# Substitutions in a minibinder against a DUF4871 domain-containing protein from Bacillales

Target sequence: MRNFIGFMLLVLILAGCSNEATTISKGWSVTPTIDLKINNEKGEELSDKWIGETGRLAISNNPFIEGKAQKYMWLLWGNQNDLVGKSFKVIATSEKGEEKTVLSDRTLGGSNWGAQASLPSMITLPTLGLWKLDAFVENKLHGTIIVKVGL

Starting binder sequence: MKAKEGLELYFKKKQKNPKITVDFIEFGNKLEVVLVIGKKQASLLLDADGYVANSSIDSPNDEEKKEFKEAMKEIKKKYKKLIKKYR

Co-folded model of the target and the binder:
Amino acid sequence: MRNFIGFMLLVLILAGCSNEATTISKGWSVTPTIDLKINNEKGEELSDKWIGETGRLAISNNPFIEGKAQKYMWLLWGNQNDLVGKSFKVIATSEKGEEKTVLSDRTLGGSNWGAQASLPSMITLPTLGLWKLDAFVENKLHGTIIVKVGL
Amino acid sequence: MKAKEGLELYFKKKQKNPKITVDFIEFGNKLEVVLVIGKKQASLLLDADGYVANSSIDSPNDEEKKEFKEAMKEIKKKYKKLIKKYR
């Protein structure tokens, strides 16, 4: 019966999936969202979700779609004199070890959403799965964000 | 958001200053407008009613400051008009 063979294969698949899933869970996890707030010109408070860590690095909460260029805002916290006007680079590494420089030769702009520096970007990630985005300021690692690329 | 789409189309057809690139990033019911001249950037965040929640201009010279402010004024004005049209 297919059900008996399927059950035994399911058990083996669960063991294999456990190893594969454990590897994915242990090695890489998607960076959680944070809530950031800002007041409009009338004094009304606005909020929205960002992917990252307040006080370090965040990226706008837009989906990453395989092979599709989309727009993302970067937010960087730190000493403004060490950030604004400095070079910014992002190197993306997939869980499988694929590496792509997705931003280079860019200069950080001024404050936004409570962060001391910011930069708009257009980013394409070529393959499905988890990607680590390492953000460098003047070639020094500032922070890392892990995202999931889907269909 | 039809208002954002209308704004993008408006600037595609009617952009008066070719030195400025303008990009629009949607955050729920809010609109981030990013303007770039050379290596300098500016941002304008507009809420759902078209009010300014943030604006910043990266270390502009006097001409860049004027150009960014003129573009921001036009964008805010047009966006408020489009919000009214499509509400």
């Amino acid at each position: 019966m297919r059900n008996f063979i399927g059950f035994m294969l399911l058990v083996l698949i669960l063991a294999g999936c456990s190893n594969e899933a454990t590897t994915i869970s242990k090695g890489w996890s998607v960076t959680p969202t944070i809530d950031l707030k800002i007041n409009n010109e009338k004094g009304e408070e606005l909020s929205d979700k960002w992917i990252g860590e307040t006080g370090r690095l965040a990226i706008s909460n837009n989906p990453f779609i395989e092979g599709k260029a989309q727009k993302y805002m970067w937010l960087l916290w730190g000493n403004q004199n060490d950030l604004v006007g400095k070079s910014f680079k992002v190197i993306a590494t997939s869980e499988k070890g694929e590496e792509k420089t997705v931003l280079s030769d860019r200069t950080l702009g001024g404050s936004n959403w409570g962060a001391q520096a910011s930069l708009p970007s257009m980013i394409t990630l070529p393959t499905l799965g988890l990607w680590k985005l390492d953000a460098f300021v003047e070639n020094k690692l500032h922070g890392t964000i892990i995202v999931k690329v889907g269909l | 958001m039809k208002a954002k789409e209308g704004l993008e189309l408006y600037f595609k057809k009617k952009q008066k200053n070719p030195k400025i690139t303008v990009d629009f990033i949607e955050f729920g019911n809010k609109l981030e407008v990013v303007l770039v001249i050379g290596k300098k950037q500016a941002s304008l965040l507009l809420d759902a009613d078209g009010y300014v929640a943030n604006s910043s201009i990266d270390s502009p010279n006097d001409e860049e400051k004027k150009e960014f402010k003129e573009a921001m004024k036009e964008i805010k004005k047009k966006y408020k008009k489009l919000i009214k049209k499509y509400r």

None of these binders was made or assayed; all structures and effects on binding are predictions.

(1) In the I25Y/K39N variant, the binder's predicted hold on the target is essentially unchanged. On the binder's first strand, tyrosine keeps the contact that I25 makes with target K71 and also reaches target P120, while binder D23 stops resting against K71. The gain and loss may offset each other. Binder position 39, in a loop, has no persistent target contact as either lysine or asparagine. The starting sequence remains the working design.

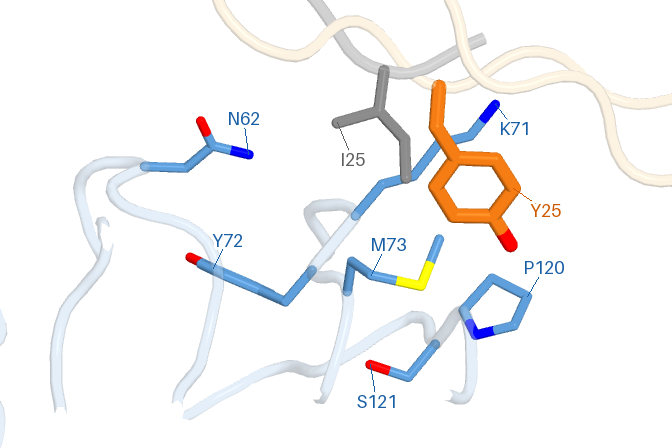
The I25Y substitution near target K71 and P120, with the old side chain in gray, the new one in orange and target residues in blue. Throughout, dashed lines are the polar contacts of just the one model drawn; a bond that most other predictions lack is treated as absent in the text.

(2) N54D probably gives a worse binder, according to the prediction. N54, on the fourth strand, lies against target I38 and hydrogen-bonds to target N112. Aspartate keeps the I38 contact but bonds to the backbone of target W113 instead, and binder L45 loses touch with I38. An amide can both donate and accept hydrogen bonds, whereas a carboxylate only accepts them and is costlier to shield from water, which may explain the preference. N54 is retained.

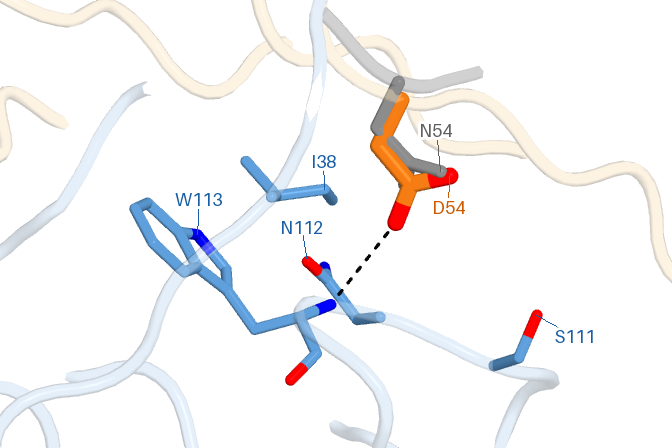
The N54D substitution with target I38, S111, N112 and W113.

(3) In this binder, D47I sharply reduces predicted binding. The loop residue D47 hydrogen-bonds to target N40 and contacts target L46, although it sits near the like charge of target E44. Isoleucine would remove that repulsion but cannot form the hydrogen bond. The variant cannot be placed reliably on the target, so its contacts are unknown; loss of the bond or a distorted loop could be responsible. The substitution is discarded.

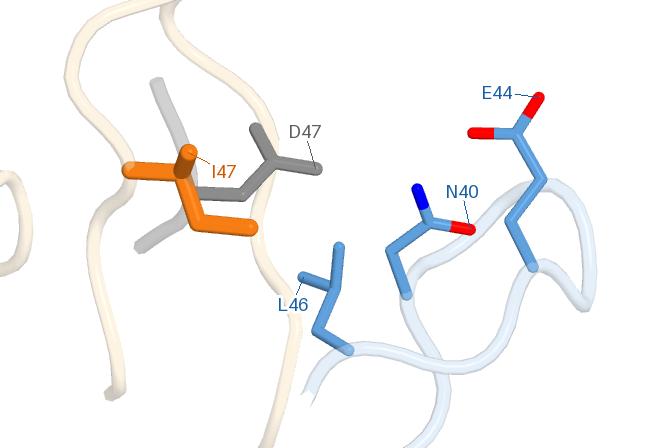
The D47I substitution with target N40, E44 and L46.

(4) As far as modelled binding goes, I25M/V52I is beneficial. The flexible methionine spans target K71 and P120, where isoleucine reaches only K71. In a binder loop, I52 preserves the backbone hydrogen bonds and packing that V52 makes with target E41, and elsewhere binder D58 loses contact with target G109. Tyrosine at position 25 also reaches P120 without a gain in variant 1, so that contact alone is an insufficient explanation, and neither substitution can be credited separately. Both enter the working design.

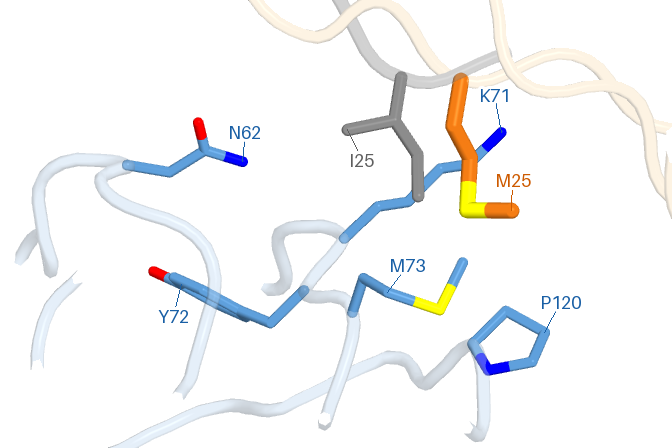
The I25M substitution with target K71, Y72, M73 and P120.

(5) Consider I52N/A53I. Relative to the working design, the computed affinity is greatly lowered. N52 maintains the contacts with target E41, as expected for hydrogen bonds made through the backbone. On the fourth strand, A53 rests on target N40, whereas the larger isoleucine meets target I38 and L46. Binder F27 gains target Y72, but binder D23 loses its salt bridge to target K71, and binder K30 loses both target L46 and its bond to the target S47 backbone. Added bulk at position 53 may shift the binder, though a contribution from N52 cannot be excluded. Neither substitution is kept.

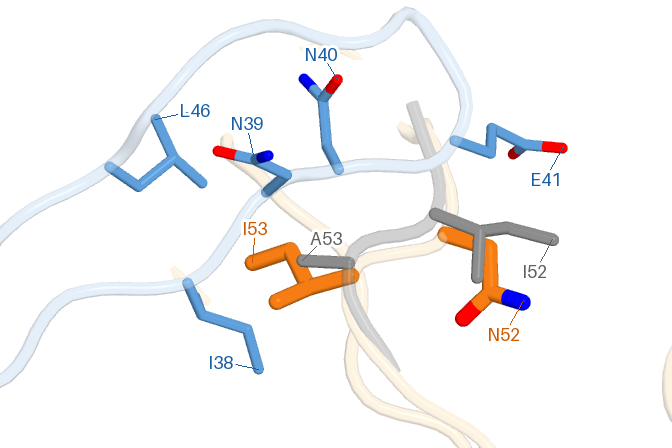
The I52N/A53I substitutions with target I38, N40, E41 and L46.

(6) Once F27I is introduced, the predicted interaction with the target strengthens. In the working design, this first-strand phenylalanine lies against target S60 and M73; isoleucine instead contacts target W50 and W113. A compact, branched hydrophobic side chain may fit near these tryptophans more easily than a rigid ring does. I27 is carried forward.

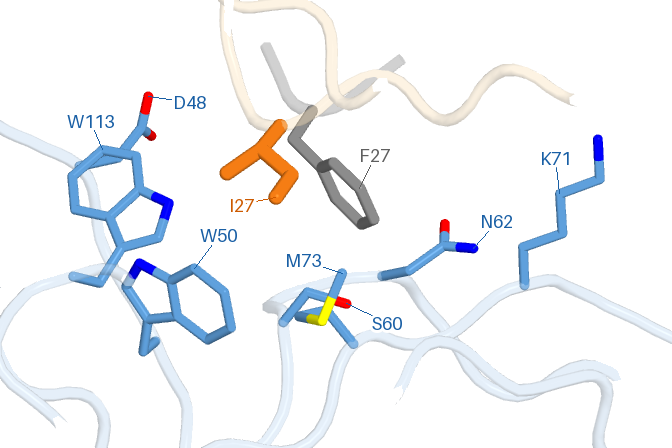
The F27I substitution with target W50, S60, M73 and W113.

(7) In the L45A variant, the binder's modelled hold on the target is much weaker. L45 extends from the third strand onto target I38 and W113, and alanine makes no lasting contact with the target. Binder I27 moves from W113 toward target S60 and M73, binder K30 loses its bond to the target S47 backbone, and binder A53 leaves target N40. The leucine therefore appears to fill a hydrophobic patch and steady the surrounding interface. L45 stays.

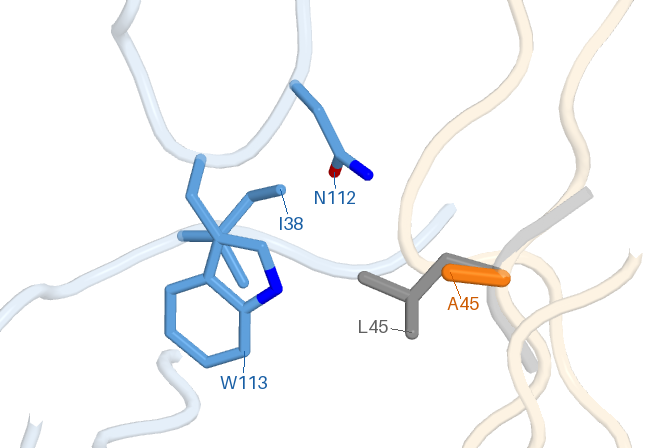
The L45A substitution with target I38, N112 and W113.

(8) Q41F is probably a neutral change for predicted binding. Here the third-strand glutamine only grazes target R106, L119 and P120, while phenylalanine settles against target G109, L119 and P120. Binder D23 gains packing with target K71, but binder M25 loses P120. The ring may largely be taking over a surface that the methionine already covers. The working design keeps Q41.

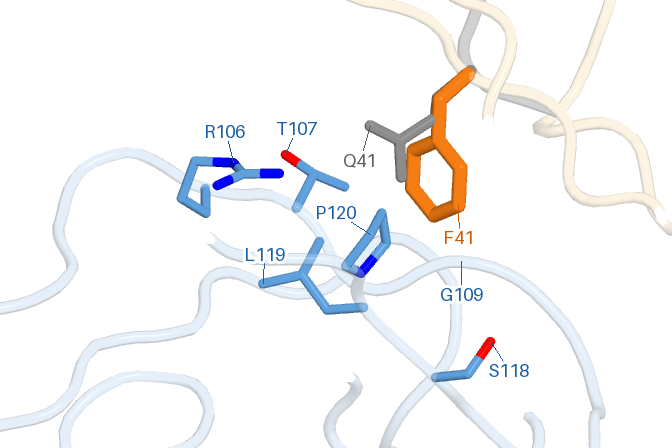
The Q41F substitution with target R106, G109, L119 and P120.

(9) In this binder, V34S boosts predicted binding. V34, on the second strand, rests against target P120, which the smaller serine scarcely reaches. Elsewhere, binder Q41 gains a hydrogen bond to the target T107 backbone, binder N54 gains contact with target I38, and binder I27 exchanges target W113 for M73. The serine's own contacts do not explain the improvement; removing bulk may let neighboring residues seat better. S34 joins the working design.

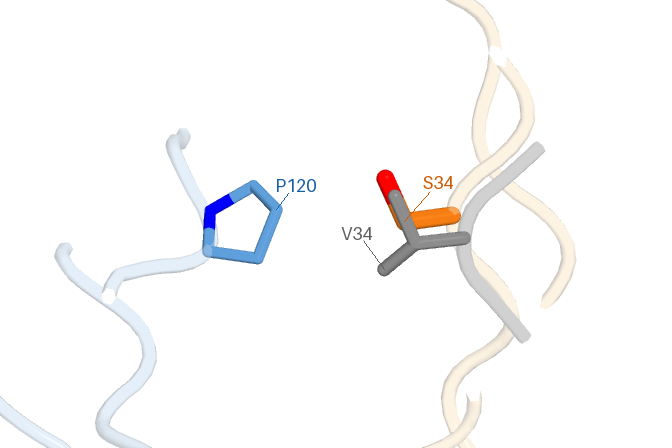
The V34S substitution with target P120.

(10) As far as computed binding goes, Q41F is detrimental in the S34 background. Q41 now hydrogen-bonds to the target T107 backbone and lies against target G109. Phenylalanine gives up both interactions and contacts only target P120. The difference from variant 8 plausibly arises because the glutamine now has a polar role that an aromatic ring cannot fill. The substitution is not adopted.

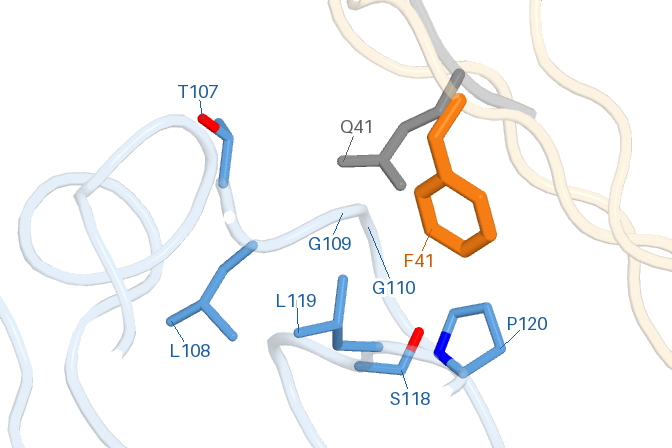
The Q41F substitution with target T107, G109 and P120.

(11) Consider E32H/N54H. The predicted affinity falls below that of the working design. Binder E32, on the second strand, and N54 both hydrogen-bond to target N112, and neither histidine does so. H32 still contacts target M73. H54 still touches N112 and bonds to the target S111 backbone, but loses target I38. Binder L45 also loses I38, I27 loses target D48, and Q41 loses its bond to target T107. Together with variant 2, this suggests that hydrogen bonding to N112 matters, although the two substitutions are not separated. Both are dropped.

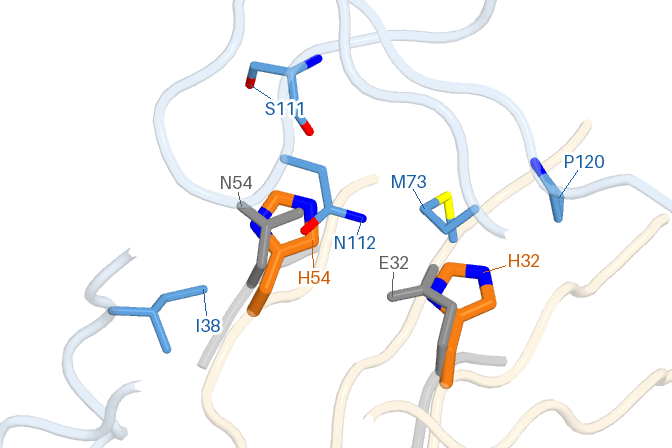
The E32H/N54H substitutions with target I38, M73, S111 and N112.

(12) Once D23W is introduced, the modelled interaction weakens. D23, on the first strand, forms a salt bridge with target K71. Tryptophan covers more surface, lying across target K71, P120 and S121, but has no charge to pair with the lysine. Binder Q41 also loses its bond to the target T107 backbone. The added packing apparently does not compensate for these polar losses, and D23 is retained.

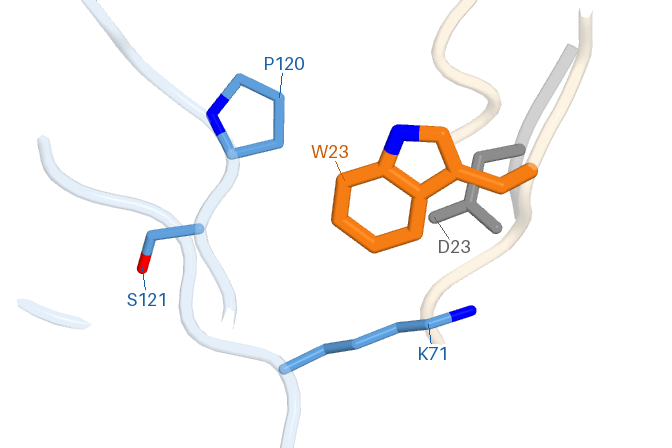
The D23W substitution with target K71, P120 and S121.

(13) In the Y51F variant, the binder's predicted hold on the target is far weaker. The loop residue Y51 lies along target N40, E41 and K42; without the hydroxyl, the ring contacts only E41. Binder D47 loses its hydrogen bond to N40, and binder I27 loses target D48 and M73. This is despite a new bond from binder S43 to target N112 and new contacts from binder I52 to target N40 and L46. No hydrogen bond from the tyrosine to the target is evident, so the hydroxyl may act indirectly, by positioning the ring along this polar stretch. Y51 stays.

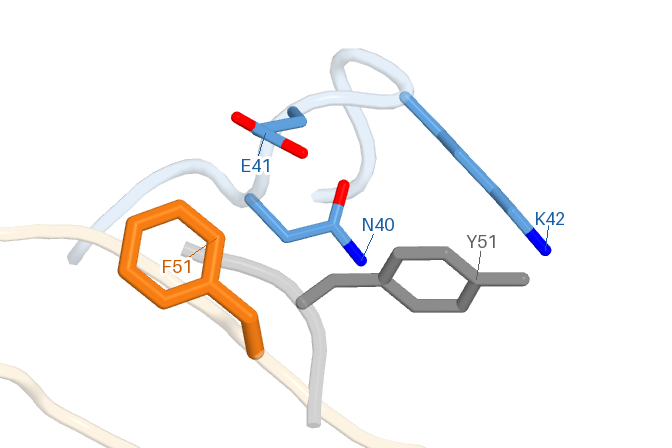
The Y51F substitution with target N40, E41 and K42.

(14) D23Y/E32Q probably gives a much worse binder, as modelled. Y23 forfeits the salt bridge to target K71 and only brushes target P120. Q32 preserves the glutamate's contact with target M73 and its hydrogen bond to target N112. Further away, binder I52 loses one backbone bond to target E41, and binder N54 loses target I38. The missing salt bridge is a likely contributor, in line with variant 12, but removing the charge at position 32 may also matter. The working design is unchanged.

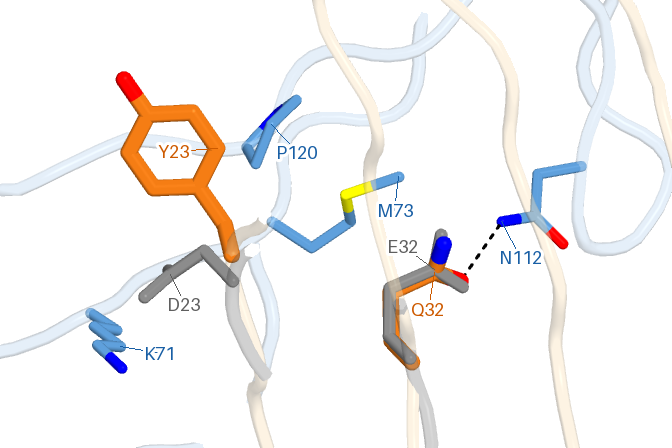
The D23Y/E32Q substitutions with target K71, M73, N112 and P120.

(15) In this binder, N29D does not appreciably alter predicted binding. N29 sits in the loop between the first two strands and makes only marginal contact with target D48. Aspartate places a like charge near D48, and binder N54 loses contact with target I38. Water may screen the repulsion at this peripheral position. N29 is kept.

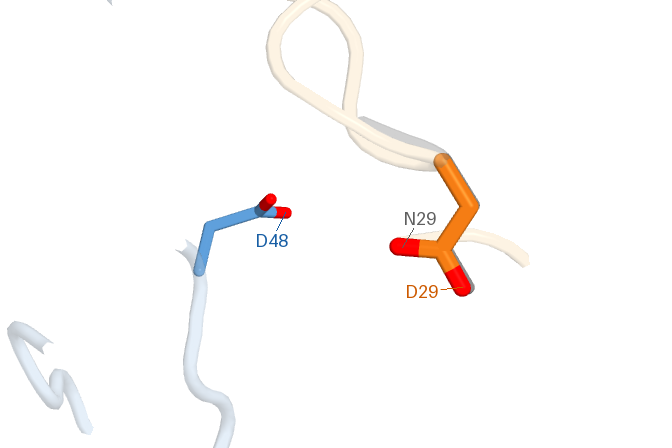
The N29D substitution with target D48.

(16) As far as predicted binding goes, V33A/Q41F is unfavorable. Binder position 33, on the second strand, has no stable target contact with either side chain. F41 again trades the target T107 hydrogen bond and G109 contact for packing against target P120, while binder I27 loses target D48 and binder N54 loses target I38. Q41F alone is unfavorable in this background, so it could account for the result without any effect of V33A. Neither is carried forward.

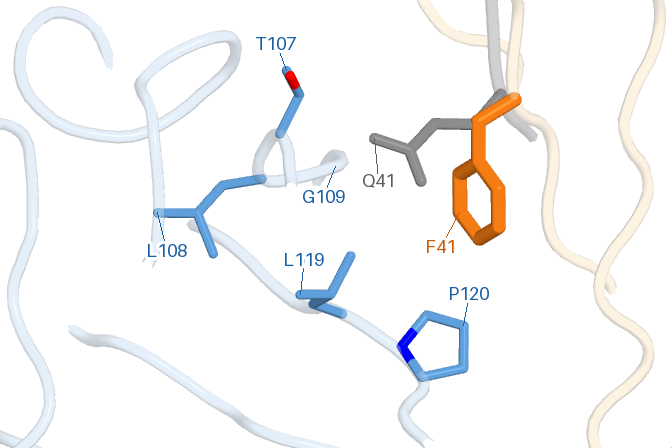
The Q41F substitution with target T107, G109 and P120.

The best design overall is variant 9, which carries I25M/F27I/V34S/V52I. It is predicted to bind far better than the starting sequence, with a confidently modelled interface.

Final binder sequence: MKAKEGLELYFKKKQKNPKITVDFMEIGNKLEVSLVIGKKQASLLLDADGYIANSSIDSPNDEEKKEFKEAMKEIKKKYKKLIKKYR

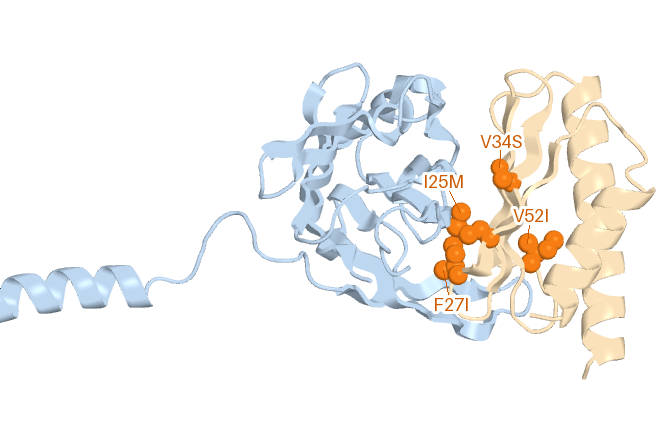
The final complex, with the target in pale blue, the binder in pale orange and the side chains that differ from the start as orange spheres.

The predictions favor a binder that combines closely fitted hydrophobic side chains with specific polar partners. Leucine at binder position 45 covers target I38 and W113, and isoleucine at 27 suits the surface around target W50 and M73. Methionine at 25 spans target K71 to P120, although its benefit is seen only together with I52. Beside P120, a small serine is preferred to valine at position 34.

Among polar contacts, the predictions favor an acidic residue at binder position 23 for target K71, E32 and N54 for target N112, and Q41 for the target T107 backbone. The target stretch from N40 to K42 is best met by binder D47, Y51, the backbone of position 52 and probably a small residue at 53. Binder K30 and K76 form salt bridges with target D48 and E41, respectively, but are not varied. The changes to avoid are shortening L45, removing the Y51 hydroxyl, placing a charge at 54, and replacing hydrogen-bonded or charge-paired residues with hydrophobic ones, even when the replacement touches more of the target.